Shaping a nanobody against UPF0235 protein EHM23_08260

This site poses a problem of mixed chemistry. A strand, whose backbone can accept and donate hydrogen bonds, lies beside a helical face where acidic and basic side chains mingle with nonpolar and aromatic ones. A binder must cover the nonpolar surface without stranding polar groups away from water. The target is UPF0235 protein EHM23_08260 from an Acidobacteriota bacterium, possibly a single domain of it, and the binder is a nanobody.

Target sequence: MIDEIKITTQGEYSCLQVHLQPRASRNEISGVVEQGLKIRLTAPPVDDRANRQLVDFLAETLDLPRRDVVLLHGQKSRSKTVGFKSIDRDELARRLHNILYN

Starting nanobody: EVQLVESGGGLVQPGGSLRLSCTTSTSNYRILLMGWYRQAPGKQRELVASIIDGGRPDYADSMKGRFTISRDNARNTVFLEMNNLTTEDTAVYYCNALIEISDDGFSIYWGQGTQVTVSS

Structure prediction before any mutation:
Amino acid sequence: MIDEIKITTQGEYSCLQVHLQPRASRNEISGVVEQGLKIRLTAPPVDDRANRQLVDFLAETLDLPRRDVVLLHGQKSRSKTVGFKSIDRDELARRLHNILYN
Amino acid sequence: EVQLVESGGGLVQPGGSLRLSCTTSTSNYRILLMGWYRQAPGKQRELVASIIDGGRPDYADSMKGRFTISRDNARNTVFLEMNNLTTEDTAVYYCNALIEISDDGFSIYWGQGTQVTVSS
Repeated sequence: MIDEIKITTQGEYSCLQVHLQPRASRNEISGVVEQGLKIRLTAPPVDDRANRQLVDFLAETLDLPRRDVVLLHGQKSRSKTVGFKSIDRDELARRLHNILYN
Repeated sequence: EVQLVESGGGLVQPGGSLRLSCTTSTSNYRILLMGWYRQAPGKQRELVASIIDGGRPDYADSMKGRFTISRDNARNTVFLEMNNLTTEDTAVYYCNALIEISDDGFSIYWGQGTQVTVSS
């Protein structure tokens, strides 16, 4: 069964949910859960370092400027909403597809 | 339920050509991307080529110049023309599609694969 990922538009942002697994051996997108991305990070889960690490990782992985990746909600939570400027839902979905399956 | 149906595989001699096709079983969903992956015995699956609904192709570096991907949106069909084939192109070729299946929801679908064998 192939899980569905939900990507919405909120103003200038394309948005998706992220569910963190902290204290991992490396940063990676490990799958889809609850219509969002399951992301492993090396940092501890609940401070500004984890949030910065997440934004940096997503910007690098999706080939976007760091300024275009914004943590919109969940600064103190493992469940987060990330917004992406200058990329629409369709292109974000296509890039995620490439990352997950190539 | 969405199904992808591949055809066009088979046995071919080195230097030969094949044309693969893949048709999506439903016309009611928006198909953002269709593409071809391959997996040779003992190797990991790899991208061959993909094409978005607007027609822009993307090729793995090793396939550029020999393979051509194209898409017939009216028939929800993607094609892979493979030319100048070598034994290293022997693999199962899988169709893949990224489809918007609900409001804001996107999913990936795979075909069952078609065998391409390049042998003297």

All structures here are computer models, and every effect on binding is predicted by evaluating them, not measured. Numbering runs sequentially along each chain, without an antibody scheme.

Initially, the nanobody's CDR3 pairs with the target strand at I5 and I7, while all three CDRs and part of the framework meet the target's helical stretch from R89 to Y101. Each step alters the template, meaning the best design so far. Below, target residues are labelled as such, and all others belong to the nanobody.

1. With I101->Y and F106->V, both in CDR3, computed binding goes down. F106 pairs its backbone with target I5 and rests against target I7, R89 and A93, whereas valine reaches only A93. The new tyrosine loses isoleucine's contact with target E4, and D104 loses its salt bridge to target R89. The smaller side chain at 106 may leave the loop poorly seated.

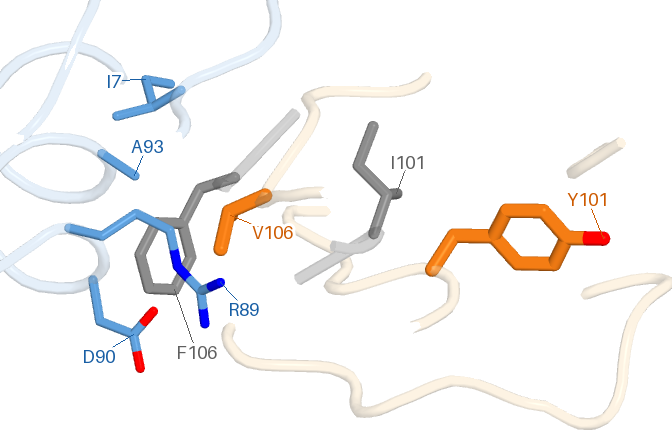
F106->V and I101->Y near target I7, R89, D90 and A93, with the old binder laid onto the new pose, old side chains gray, new ones orange and target residues blue. Throughout, dashed lines are the polar contacts of just the one model drawn; some don't hold up in repeat predictions, and the text doesn't count them.

2. L33->M in CDR1 and I52->F in CDR2 are predicted to destabilize the complex. Residue 33 shifts from target R94 to H97, residue 52 stays against R94, and framework L47 leaves target N102. I108 gains a backbone hydrogen bond to target D3, so the contacts give no clear cause.

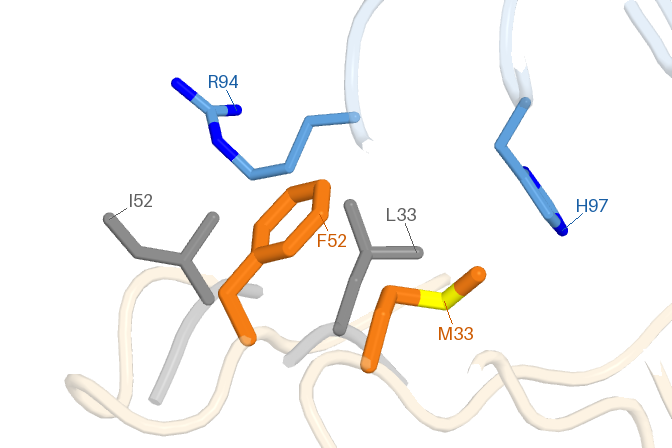
L33->M and I52->F beside target R94 and H97.

3. Computed binding goes down sharply with N96->I and L98->Y in CDR3, and the model cannot place the nanobody reliably. In the template, N96 hydrogen-bonds to target H97, and L98 nestles among target A93, R94 and H97. Isoleucine cannot make that bond, and tyrosine may be too bulky for leucine's place.

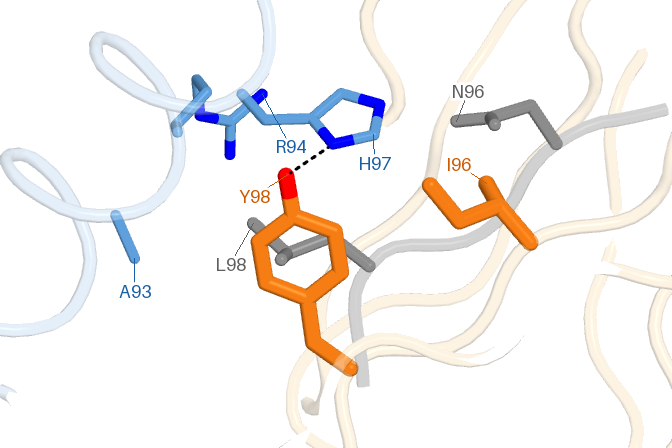
L98->Y and N96->I with target A93, R94 and H97.

4. The CDR3 pair F106->G and S107->T is predicted to destabilize the complex greatly, leaving its arrangement uncertain. S107 only grazes target I2, D3 and E4. The likelier cause is glycine, which removes the ring covering target I7, R89 and A93 and makes the backbone more flexible.

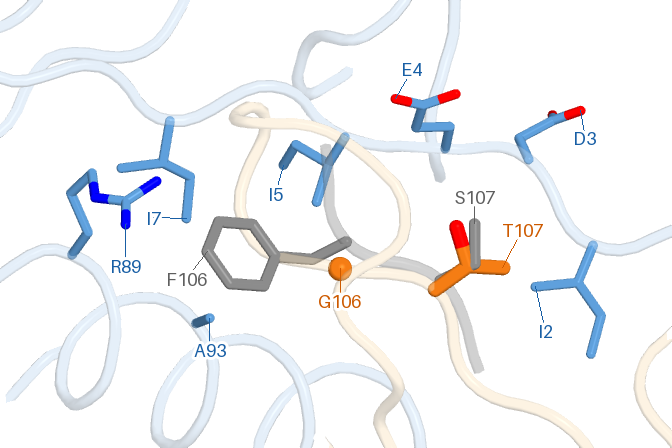
F106->G and S107->T laid onto the earlier pose, near target I2, E4, I7, R89 and A93.

5. After I101->G and F106->D, computed binding goes down steeply, and no trustworthy structure emerges. Glycine has no side chain to lay against target E4. Aspartate would replace a ring with a charge near nonpolar target I7 and A93 and acidic D90, probably a poor match.

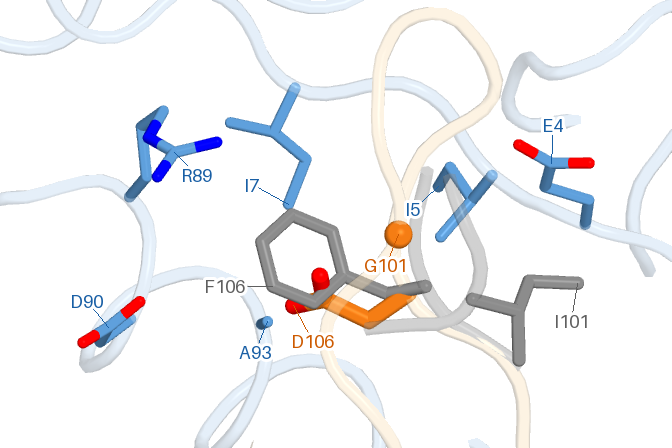
F106->D and I101->G laid onto the earlier pose, near target E4, I7, R89, D90 and A93.

6. D104->V and I108->Y in CDR3 send computed binding far down. Valine keeps the backbone bond to target I7 and touches target K6 and T8, but gives up the salt bridge to target R89. Tyrosine adds target D3 to isoleucine's contacts with target H97 and Y101. Lost polarity at 104 or added bulk at 108 could be responsible.

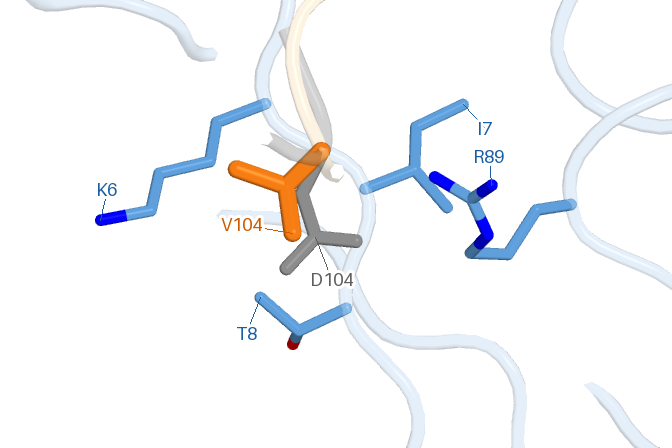
D104->V among target K6, I7, T8 and R89.

7. A large destabilization is predicted for R30->L in CDR1 with F106->N, and the binding geometry is in doubt. Leucine removes a positive charge near target R89, but also the salt bridge to target D90. Asparagine is small and polar where the ring covered target I7 and A93. Either loss could matter.

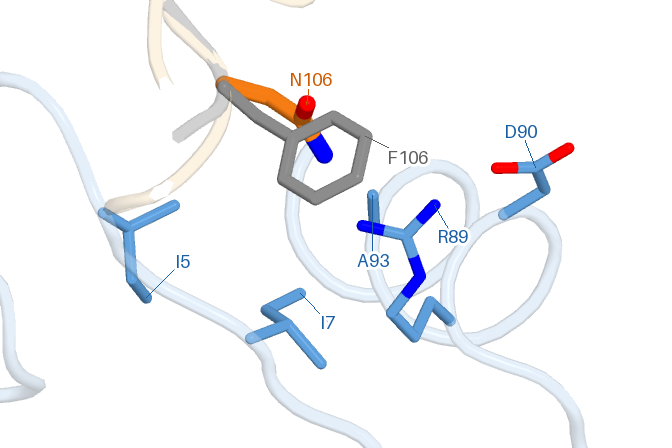
F106->N laid onto the earlier pose, with target I5, I7, R89, D90 and A93.

8. L32->F in CDR1 and E100->D in CDR3 leave computed binding about level. Phenylalanine extends leucine's contact with target D90 to R94, and the shorter acid still pairs with target R89. New backbone hydrogen bonds appear along CDR3, perhaps offset as D104 loses its salt bridge and both D104 and F106 withdraw from target I7.

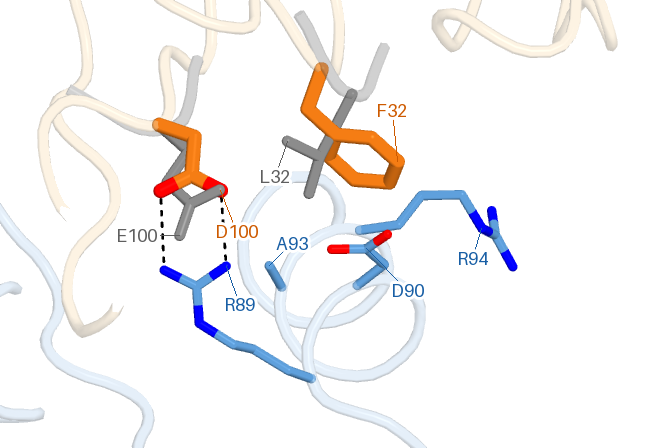
L32->F and E100->D facing target R89, D90, A93 and R94.

9. Together, I52->R and N96->L are predicted to destabilize the complex severely. Arginine stays against target R94 and gains a salt bridge to target E91. Leucine, however, loses the hydrogen bond to target H97 and finds no lasting partner. Both nonpolar replacements of N96 accompany large losses, suggesting that its bond matters, though neither comes alone.

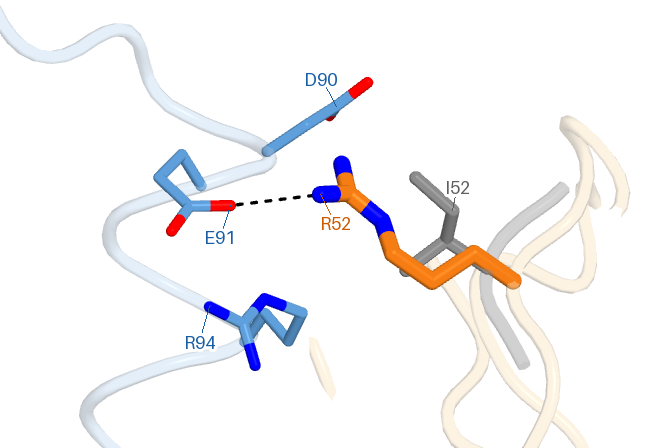
I52->R near target D90, E91 and R94.

10. Computed binding goes up with D103->E and F106->Y in CDR3, and this design becomes the template. Either acid at 103 merely brushes target K6. Tyrosine preserves the ring's packing and the backbone bond to target I5, and adds a hydrogen bond to target D90. Its hydroxyl is the probable source of the gain, although the changes are not separated.

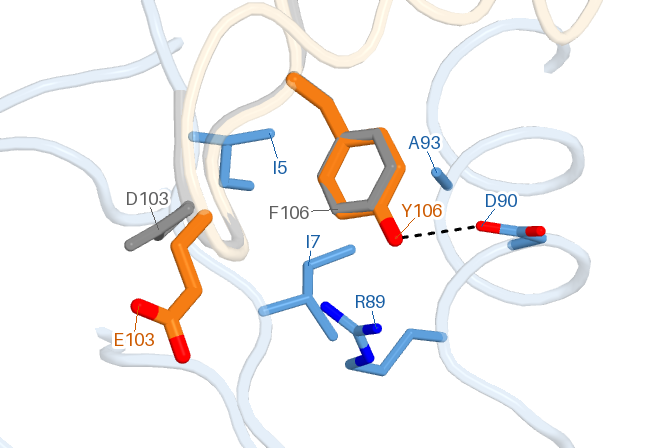
F106->Y and D103->E with target I5, I7, R89, D90 and A93.

11. L33->I makes little difference to computed binding and is not kept. Isoleucine touches target H97 as well as R94, and Y106 settles against target D90. A nonpolar side chain of the same size seems to serve equally well.

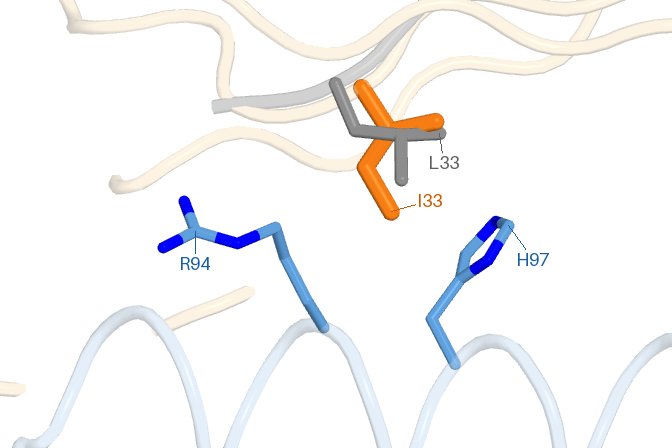
L33->I beside target R94 and H97.

12. With L98->F and S107->D, computed binding goes down heavily, and the model finds no dependable placement. A ring again replaces the leucine among target A93, R94 and H97, suggesting limited room. Aspartate also brings negative charge toward target D3 and E4, where serine bonds to the D3 backbone, so repulsion may contribute.

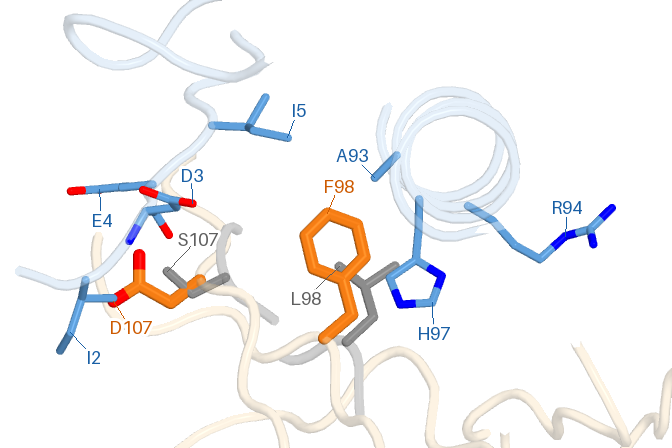
L98->F and S107->D near target D3, E4, A93, R94 and H97.

13. E100->S alone is predicted to stabilize the complex, and it joins the template. Glutamate's salt bridge to target R89 disappears, and serine makes no persistent contact. Elsewhere, E103 gains a backbone hydrogen bond with target R89, and Y106 packs against target D90 and bonds to its backbone, although a few other contacts lapse. Removing the acid may let the loop settle better, outweighing the lost ion pair.

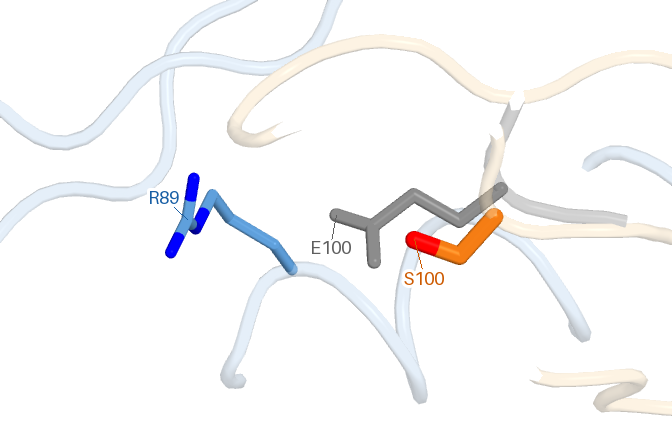
E100->S near target R89.

14. Computed binding holds roughly steady after S107->I and I108->V, and neither is adopted. Isoleucine at 107 packs against target I2 and E4, which serine scarcely reaches. Valine keeps target H97 and Y101 but loses both packing and backbone bonding with target D3. Gain and loss may cancel.

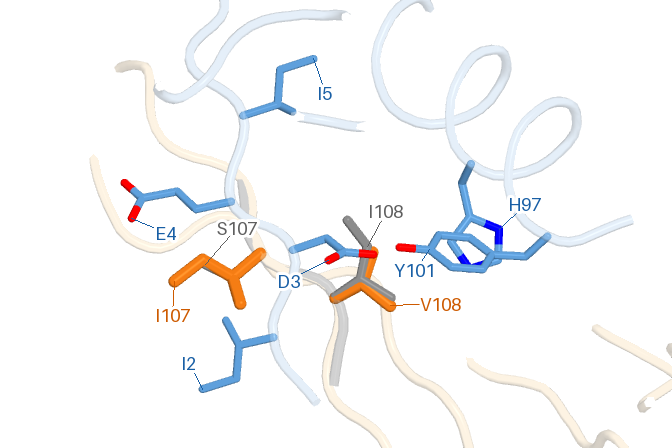
I108->V and S107->I along target I2, D3, E4, I5, H97 and Y101.

15. Y106->H and Y109->F in CDR3 are predicted to destabilize the complex. Either ring at 109 touches target I2. Histidine still hydrogen-bonds to target D90, but loses the bond to its backbone and the packing against target I7 and D90. Position 106 appears to need a larger ring as well as benefiting from a polar tip.

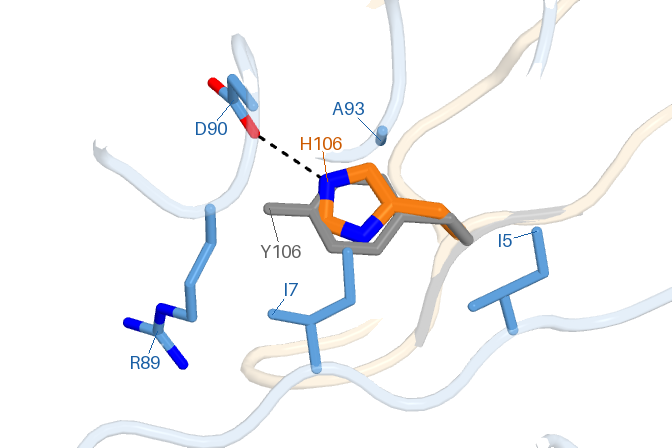
Y106->H with target I5, I7, R89, D90 and A93.

16. G105->I and S107->N in CDR3 bring computed binding up, and both enter the template. Glycine hardly meets target I5, whereas isoleucine lies against target E4 and K6. Asparagine packs against target I2 and E4. Nearby, E103 gains a salt bridge to target R89, and D104 and I108 gain contact with target I7 and I5, respectively. Fuller coverage of the strand plausibly helps, as may isoleucine's preference for an extended backbone.

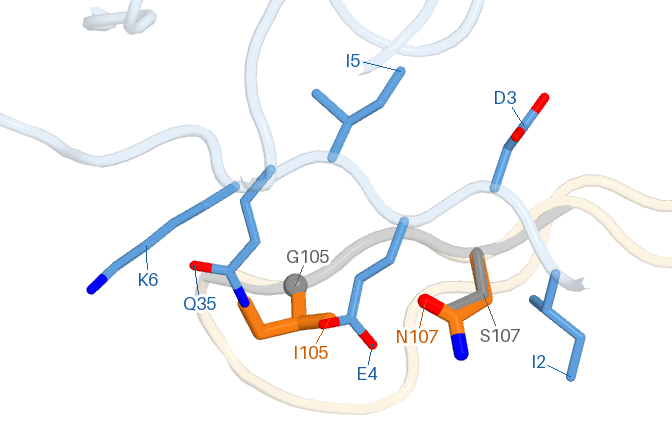
S107->N and G105->I along target I2, D3, E4, I5 and K6.

17. For E103->P, computed binding is essentially unchanged, so the template stays. The salt bridge to target R89 goes, as does D104's packing against target I7, but the backbone hydrogen bond with target R89 survives. Proline retains a carbonyl that can accept such a bond.

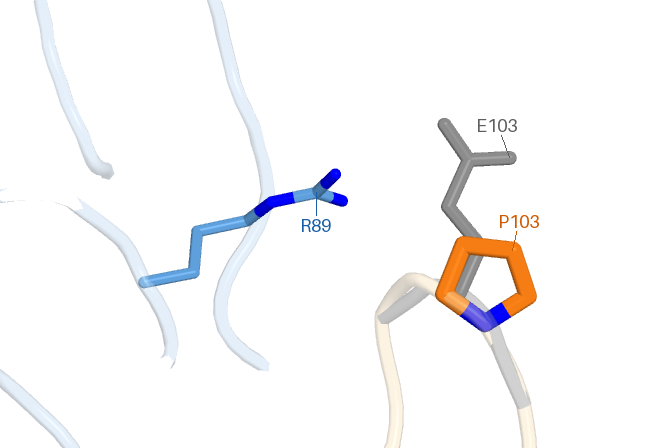
E103->P next to target R89.

18. E103->S is predicted neither to stabilize nor to destabilize the complex appreciably, and is set aside. As with proline, the backbone bond with target R89 remains and the salt bridge is lost. The side chain here appears to matter little.

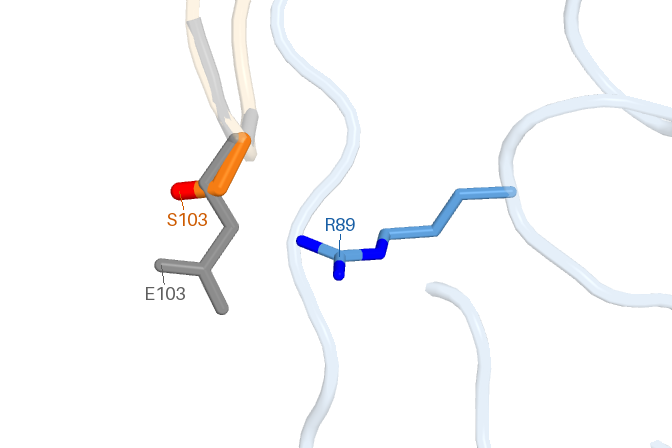
E103->S next to target R89.

19. R30->K with D104->E leaves computed binding much the same, and the template stands. Lysine keeps the salt bridge to target D90. Glutamate keeps the packing against target K6, I7 and T8 and the backbone bond to I7, but neither it nor E103 now forms a salt bridge with target R89. Those ion pairs seem dispensable, which weakens lost charge pairing as an explanation for step 6.

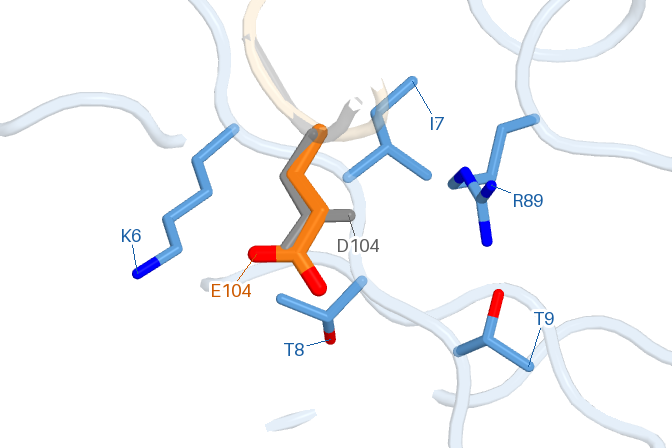
D104->E among target K6, I7, T8, T9 and R89.

The best design comes from step 16 and carries E100->S, D103->E, G105->I, F106->Y and S107->N, all in CDR3. Its computed binding is far above that of the starting nanobody, and its interface is modelled with confidence.

Final nanobody: EVQLVESGGGLVQPGGSLRLSCTTSTSNYRILLMGWYRQAPGKQRELVASIIDGGRPDYADSMKGRFTISRDNARNTVFLEMNNLTTEDTAVYYCNALISISEDIYNIYWGQGTQVTVSS

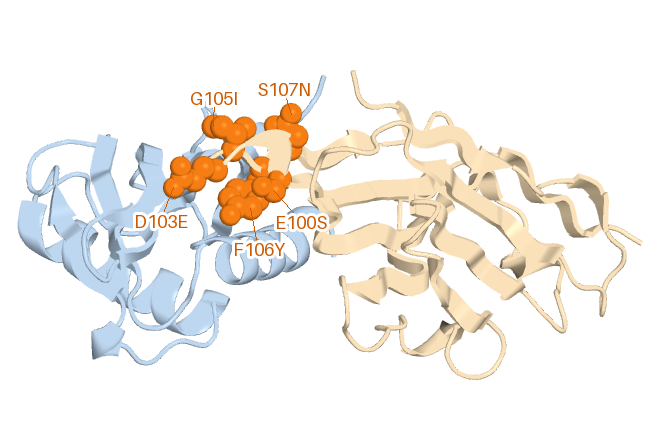
The whole final complex, with the target pale blue, the binder pale orange and side chains that differ from the start as orange spheres.

For this target, the predictions favor a CDR3 that runs along the strand, with the backbones of 104, 106 and 108 bonded to target I7, I5 and D3. They favor tyrosine at 106, covering target I7, R89 and A93 while hydrogen-bonding to D90, and uncharged side chains at 105 and 107 large enough to reach the strand. On the helical face, they favor keeping N96 for target H97, leucine at 98, aliphatic residues at 33, 52 and 108, and a positive charge at 30 for target D90. Serine is preferred to glutamate at 100, and 103 is permissive.

The choices to avoid, with the caution that each was tried only alongside another change, are smaller residues at 106, aromatic rings at 98, nonpolar residues at 96 and an acid at 107. Around target R89, close packing and backbone hydrogen bonds appear to count for more in predicted binding than additional salt bridges.